# Side-chain changes in a minibinder against RecX

The site on regulatory protein RecX from Candidatus Ornithospirochaeta posed a mixed chemical problem: its leucines and other nonpolar residues lay among charged side chains, mostly arginines and lysines. A binder had to cover greasy surface while accommodating groups that are costly to take out of water. All structures and binding effects here are model predictions, and experiments might show otherwise.

Target sequence: MEAYDKAIKLLATREHTEKEMRAKLKQKGFSNADIDSAIARLIAENSLSERRFAESFIRSRLRKSPEGKALLRLRLKDKGTPASIADEVLSEAWESGMYLKPLAMYYSSIERKKGEESARITLLRKGFTERELKEALSLYFTVSESESIDIE

Starting minibinder, 90 residues: SKSLEDLKEALQILAQFILVKVESAIENGDYLEGAEELAEYAEELIEFAPKEANDPDEVREAIKKAKKRIAEEFGDDADDVEDEVEEILD

Predicted structure:
């Protein structure tokens, strides 16, 4: 089986970074020359895309275990995503507001169980900023509506 | 800028970097000397600002110590996080 064919099978299951793909092909015993050739072909065909990996990674993390922009950037860079791509994809995700509902729901679930201080600390640990939390709560717990619902 | 909020954000990023590196070492099976102590240190930094009254000088000192620790432990791998922190504190 050629390196390219192995790489295509790996990509059929999920997106990969170039760093991750190289490591997997090397583990399978392919030479650096074969790996370089396969990677170049995959990139040219858009079968391997750093951008699609970053997009998929962010969506998955926000759905399963919400994390803030700064922490997600650190994770993407650790995975080998180029800084410019990580910044672009994260900026687009944050401009679209895809983190806001997951953040508000996660805060609410922790706050109900452990209180406001614990919820706030947990979200800061997950890489969210206080500014982001304030925005999410404002959208889902408006000042007058939140106060009215709890008291009335 | 150098507001207290920017200083706290910079400190959070440094602490999160340590946690990401510890988690990555565990996931990859890489040896990292003192990983548990590094994680505890990072957790203390994350909780430092929201739980205690502090002034900008205390946060600046914590940032200096975290940067030194990260450079000693991670060397060149820390370059990107150091750049990100400098952009915040610019």
């Amino acid at each position: 089986m050629e390196a390219y064919d192995k790489a295509i099978k790996l990509l059929a299951t999920r997106e990969h970074t170039e760093k991750e793909m190289r490591a997997k092909l090397k583990q399978k015993g392919f030479s650096n020359a074969d790996i370089d050739s396969a990677i170049a072909r995959l990139i040219a065909e858009n079968s391997l895309s750093e951008r699609r990996f970053a997009e998929s990674f962010i969506r998955s993390r926000l759905r399963k275990s919400p994390e803030g922009k700064a922490l997600l950037r650190l994770r993407l860079k650790d995975k080998g995503t180029p800084a410019s791509i990580a910044d672009e994809v994260l900026s687009e995700a944050w401009e679209s507001g895809m983190y806001l509902k997951p953040l508000a729901m996660y805060y609410s679930s922790i706050e109900r169980k452990k209180g406001e201080e614990s919820a706030r600390i947990t979200l800061l640990r997950k890489g969210f900023t206080e500014r982001e939390l304030k925005e999410a709560l404002s959208l889902y717990f408006t000042v007058s509506e939140s106060e009215s619902i709890d008291i009335e | 800028s150098k507001s207290l909020e920017d200083l706290k954000e910079a400190l959070q990023i440094l602490a999160q970097f340590i946690l990401v590196k510890v988690e990555s070492a565990i996931e990859n099976g890489d040896y990292l000397e003192g990983a548990e102590e590094l994680a505890e240190y990072a957790e203390e930094l994350i909780e430092f600002a929201p739980k205690e009254a502090n002034d900008p000088d205390e946060v600046r000192e914590a940032i200096k110590k975290a940067k030194k620790r990260i450079a000693e432990e991670f060397g060149d791998d820390a370059d990107d996080v150091e750049d990100e922190v400098e952009e915040i504190l610019d």

In the starting model, binder helix 1 laid Q16, F17 and V20 against the region around target L71 and L74, while its K21, E23, S24 and E27 made polar contacts with target R75, D78 and K79. Binder helix 2 met target I121 and R125, and binder helix 4 met target R73, L74 and K77. Every change was made to the binder.

## I46F

Set against the starting design, I46F was a stronger predicted binder of the target. The isoleucine in helix 2 had rested against target R125, and phenylalanine kept the same partner. A flat aromatic ring can cover more of an arginine's side chain and interact favorably with its charge, which may explain the gain. The change was carried forward.

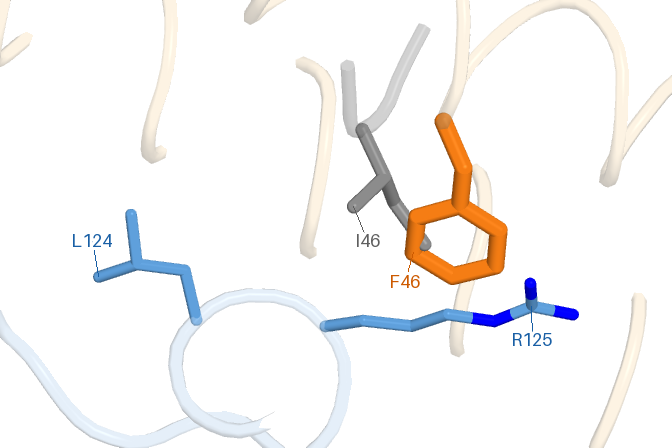
I46F beside target L124 and R125, with the old side chain in gray, the new one in orange and target residues in blue. These views use one predicted model apiece and draw its polar contacts as dashes; the description keeps to bonds found in a majority of the models.

## E43L

With E43L applied, predicted binding was greatly reduced. Binder E43, in helix 2, had formed a salt bridge with target R125, and with leucine there the complex could not be modelled reliably. Removing the arginine's counter-charge was the likely cause. Glutamate stayed.

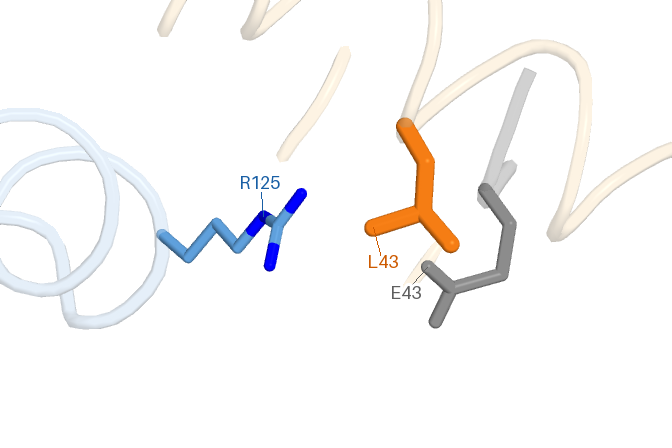
E43L shown with target R125.

## F46W

Computed binding by the F46W design trailed far behind that of the best design so far. Phenylalanine had lain against target R125, whereas tryptophan left the binder without a dependable placement. Both residues are aromatic, so the larger double ring may simply not have fitted. Binder F46 was retained.

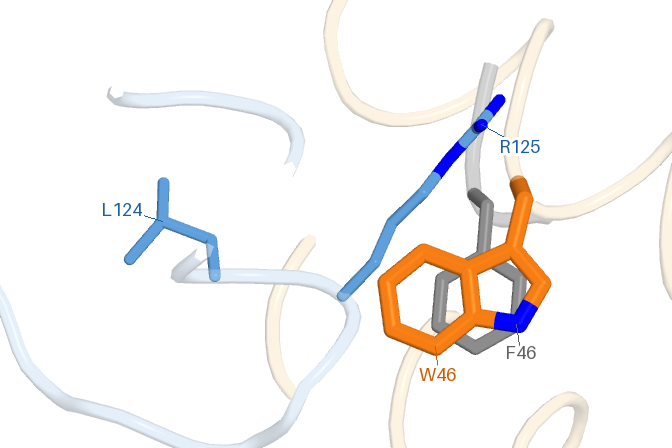
F46W next to target L124 and R125.

## E27Q

The E27Q design was predicted to bind the target worse. Binder E27, in helix 1, had made a salt bridge with target K79, which glutamine only grazed. The two side chains have nearly the same shape, pointing to the lost negative charge as the cause. The change was dropped.

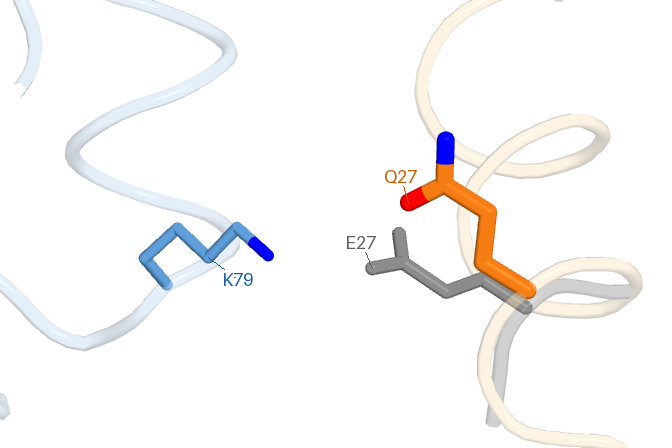
E27Q shown with target K79.

## V20N

Compared with the best design so far, V20N was a much weaker binder in the predictions. This helix 1 valine had nestled among target L74, R75 and D78, and the asparagine design gave no trustworthy bound arrangement. A polar amide probably suited this enclosed spot poorly, since it would have to shed water without assured hydrogen bonds in return. Valine stayed.

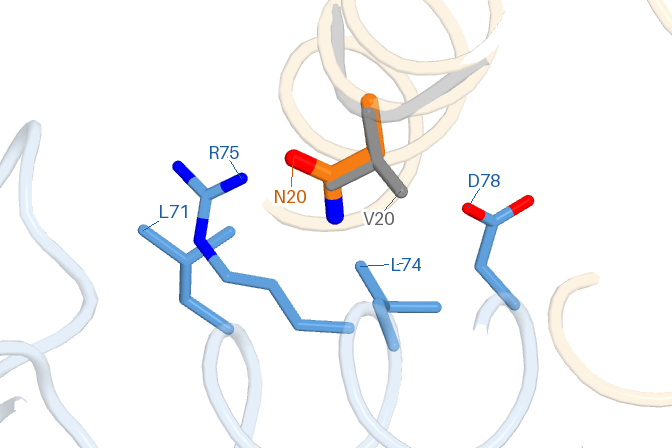
V20N laid onto the earlier design's pose, with target L71, L74, R75 and D78.

## Q16L

With Q16L applied, modelled binding was greatly enhanced. In the best design so far, this helix 1 glutamine had touched target L71 and hydrogen-bonded to the backbone of target R125. Leucine gave up that bond and settled against target A70, L71 and G127. Nearby, binder Q12 gained a hydrogen bond to the backbone of target F128, and binder F46 reached target L124. A nonpolar side chain apparently suited this patch and helped its neighbors seat more closely. The change was carried forward with I46F.

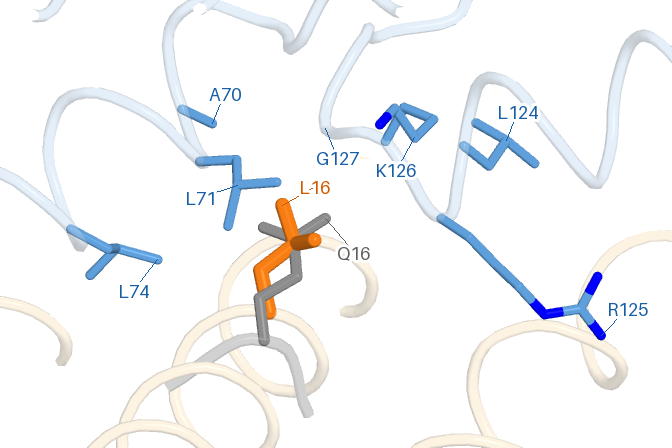
Q16L among target residues including A70, L71, R125 and G127.

## K8A

Predicted binding by the K8A design resembled that of the best design so far. Neither lysine nor alanine at this helix 1 position made lasting contact with the target. Removing a positive charge away from the contact surface brought no evident benefit, even against a basic site, and the change was not kept.

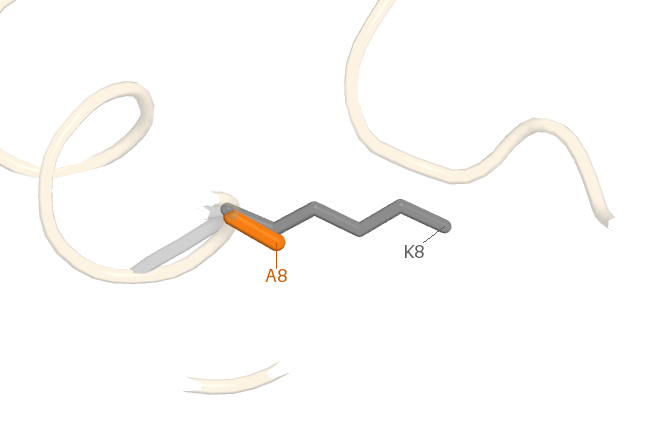
K8A, with no target residue near enough to be drawn.

## F17H

The F17H design bound the target worse in the model. Histidine still lay against target L74, as this helix 1 phenylalanine had, but binder V20 lost its contact with target D78. The smaller, more polar ring was presumably a poorer cover for a leucine and may have shifted the helix. Phenylalanine was retained.

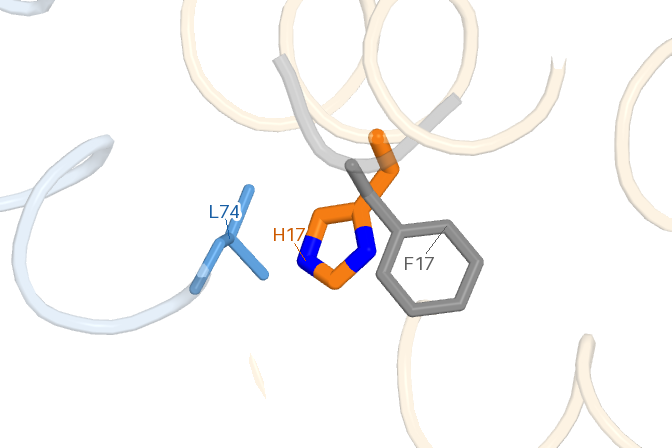
F17H beside target L74.

## L19Q

Set against the best design so far, L19Q was predicted to be a roughly equivalent binder. The helix 1 leucine had only brushed target R125, while glutamine made a hydrogen bond to that residue's backbone. The new bond may have done little more than repay the cost of taking the amide out of water. Leucine stayed.

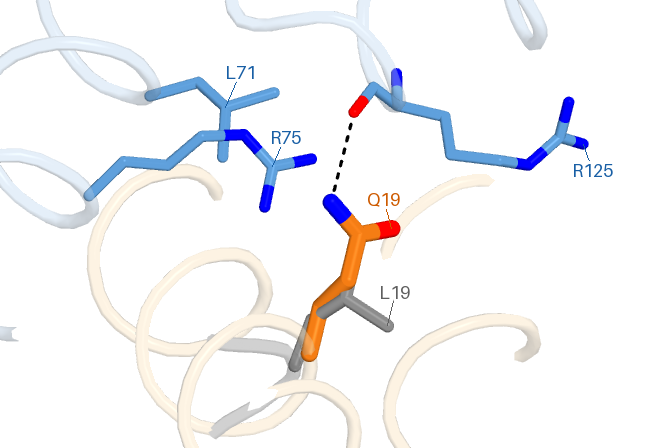
L19Q with target L71, R75 and R125.

## E23K

With E23K in place, expected binding was sharply reduced. Binder E23, in helix 1, had formed a salt bridge with target R75, and lysine found no stable partner. Binder L16 also came away from target A70 and L71, and binder V20 from target D78. Replacing attraction with repulsion probably loosened this whole stretch of helix. The change was discarded.

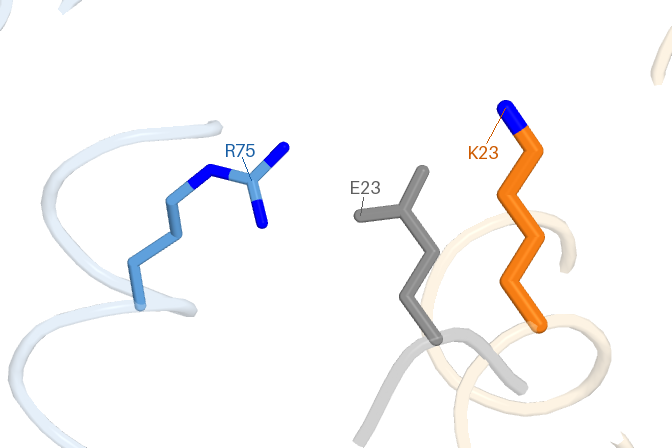
E23K shown with target R75.

## F46A

Modelled binding by the F46A design trailed that of the best design so far. The ring had covered target L124 and R125, while alanine scarcely reached the arginine. The backbone of binder P50 gained a hydrogen bond to target R120 and binder K51 met target I121, but binder L16 lost target A70 and G127. The new contacts apparently did not make up for the missing ring, and phenylalanine stayed.

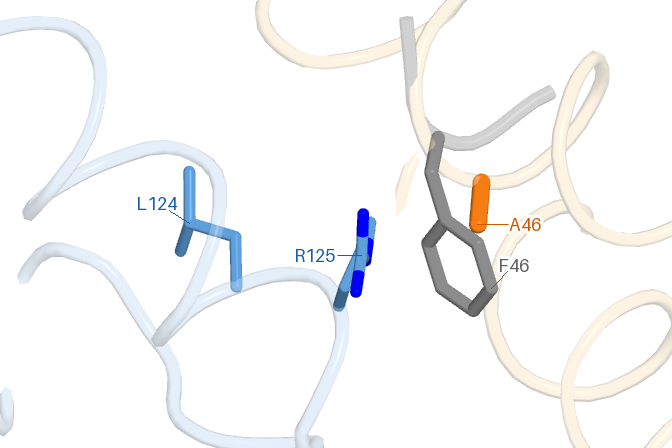
F46A beside target L124 and R125.

## D80E

The D80E design was predicted to bind about as well as the best design so far. This helix 4 aspartate had made a salt bridge with target K77. Glutamate preserved the bridge and also lay along the lysine, but that extra contact seemed to add little. The change was not carried forward.

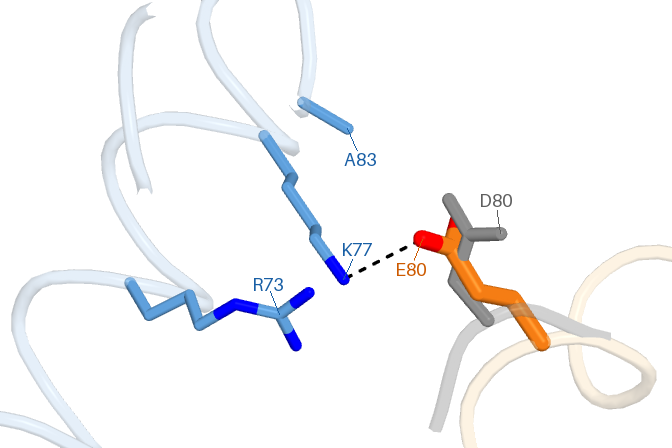
D80E with target R73, K77 and A83.

## E27A

Against the best design so far, E27A was a weaker predicted binder. By this stage binder E27 only skimmed target K79, and alanine had no persistent target contact. So faint a contact hardly explained the loss. As with E27Q, longer-range attraction to the basic surface may have been what was missing. Glutamate was retained.

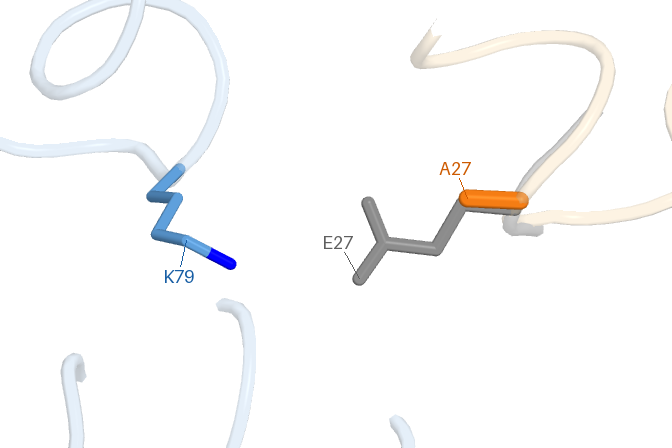
E27A shown with target K79.

## E27D

With E27D applied, computed binding was about maintained. The shorter aspartate gave up even the marginal contact that glutamate had with target K79. Since both neutral replacements had fared worse, this suggested that negative charge mattered more here than direct contact. With no gain, the change was set aside.

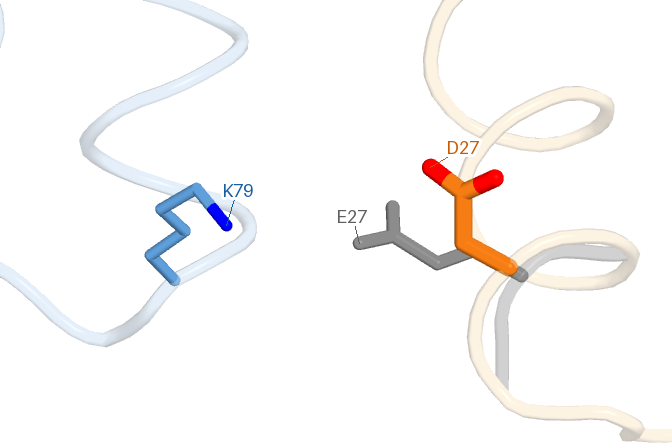
E27D shown with target K79.

## V20P

Predicted binding by the V20P design fell far short of that of the best design so far. Valine's contacts with target L74, R75 and D78 gave way to a glancing touch on target L71. Binder L16 lost target A70 and L71, and binder F17 lost target L74. Proline lacks the backbone hydrogen needed for helical hydrogen bonding, so it likely distorted helix 1. Valine stayed.

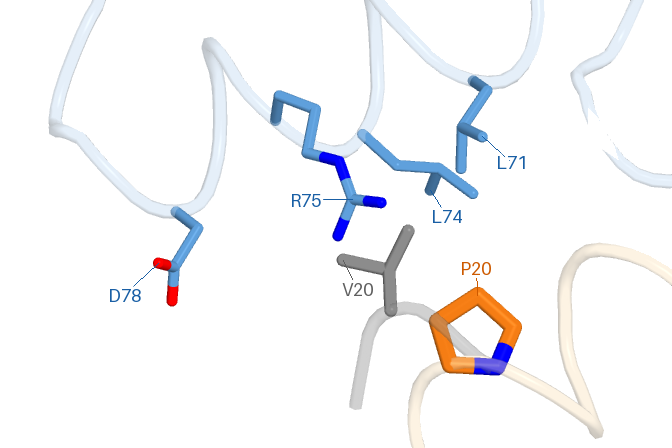
V20P among target L71, L74, R75 and D78.

## P50V

The P50V design was expected to bind the target better. This helix 2 proline had hardly reached target I121, whereas valine sat against both target I121 and L124, and binder K51 also gained contact with that isoleucine. In exchange, binder Q12 stopped packing against target L124, and binder L16 against target A70 and G127. Better nonpolar coverage, perhaps with a more regular helix, appeared to outweigh those losses. The change was carried forward.

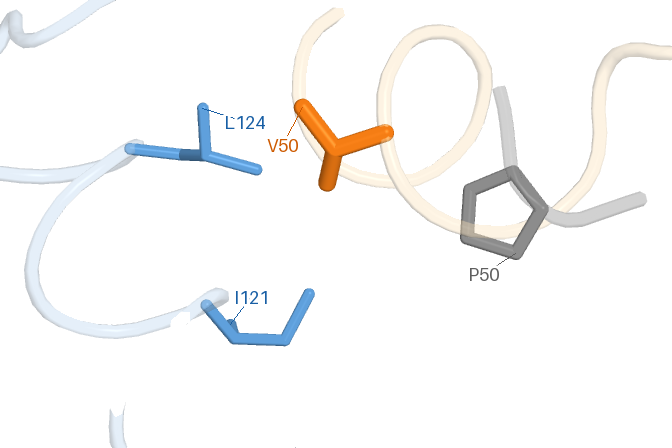
P50V with target I121 and L124, the old binder laid onto the new pose.

## S24N

Set against the best design so far, S24N was a far weaker binder in the model. Both serine and asparagine at this helix 1 position hydrogen-bonded to target D78, but with asparagine, binder V20 lost contact with target R75 and D78. The bulkier side chain may have propped the helix away from the surface, keeping its own bond at the expense of packing one turn away. Serine was retained.

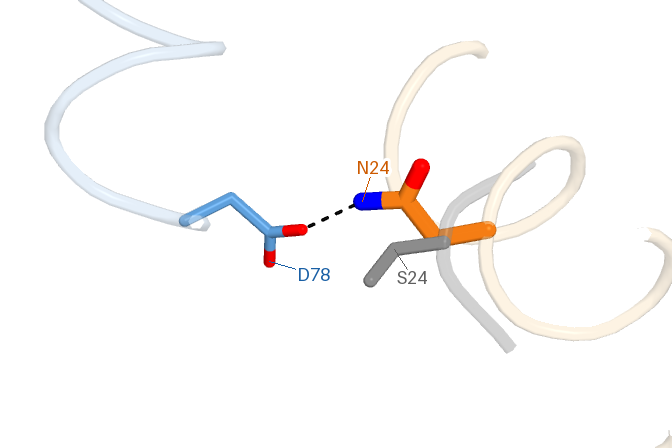
S24N beside target D78.

## Q16L/I46F/P50V

The best design overall combined Q16L/I46F/P50V. It was predicted to bind far better than the starting design, and its interface was modelled with confidence.

Final sequence: SKSLEDLKEALQILALFILVKVESAIENGDYLEGAEELAEYAEELFEFAVKEANDPDEVREAIKKAKKRIAEEFGDDADDVEDEVEEILD

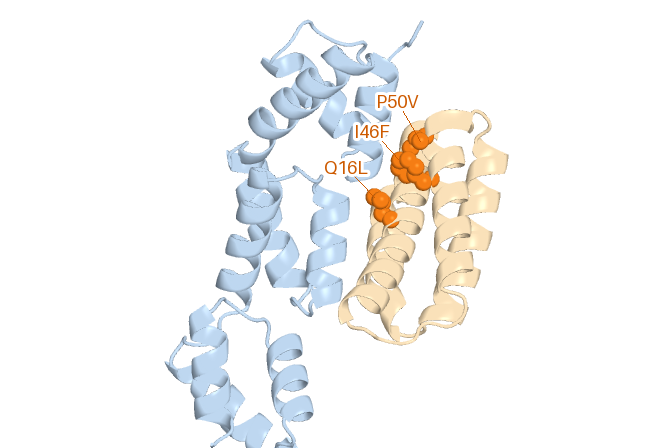
The final complex, with the target in pale blue, the binder in pale orange and side chains that differ from the start as orange spheres.

## What this target wants from a binder

The predictions favored nonpolar side chains of well-matched size. On binder helix 1, F17 covered target L74, and V20 fitted among target L74, R75 and D78. Leucine at binder position 16 brought the largest predicted gain, although it was no longer a steady contact in the final model. On binder helix 2, V50 covered target I121 and L124, and F46 covered target L124 and R125. Phenylalanine there outperformed isoleucine, alanine and tryptophan.

Around this core, the predictions favored acids facing the basic residues, especially binder E23 for target R75 and binder E43 for target R125. Either acid served at binder positions 27 and 80, and the small serine was preferred to asparagine at binder position 24. The final model also paired binder E5, D6 and E9 with target R131, binder E47 with target R125, binder D80 and E84 with target R73, and binder K21 with target D78, though no change isolated those pairings.

The predictions disfavored polar replacements at binder positions 17 and 20, proline at 20, extra bulk at 24, and removing or reversing the charge at 23, 27 or 43. An added contact alone did not ensure a predicted gain, and keeping a contact did not prevent a loss when the neighboring packing gave way.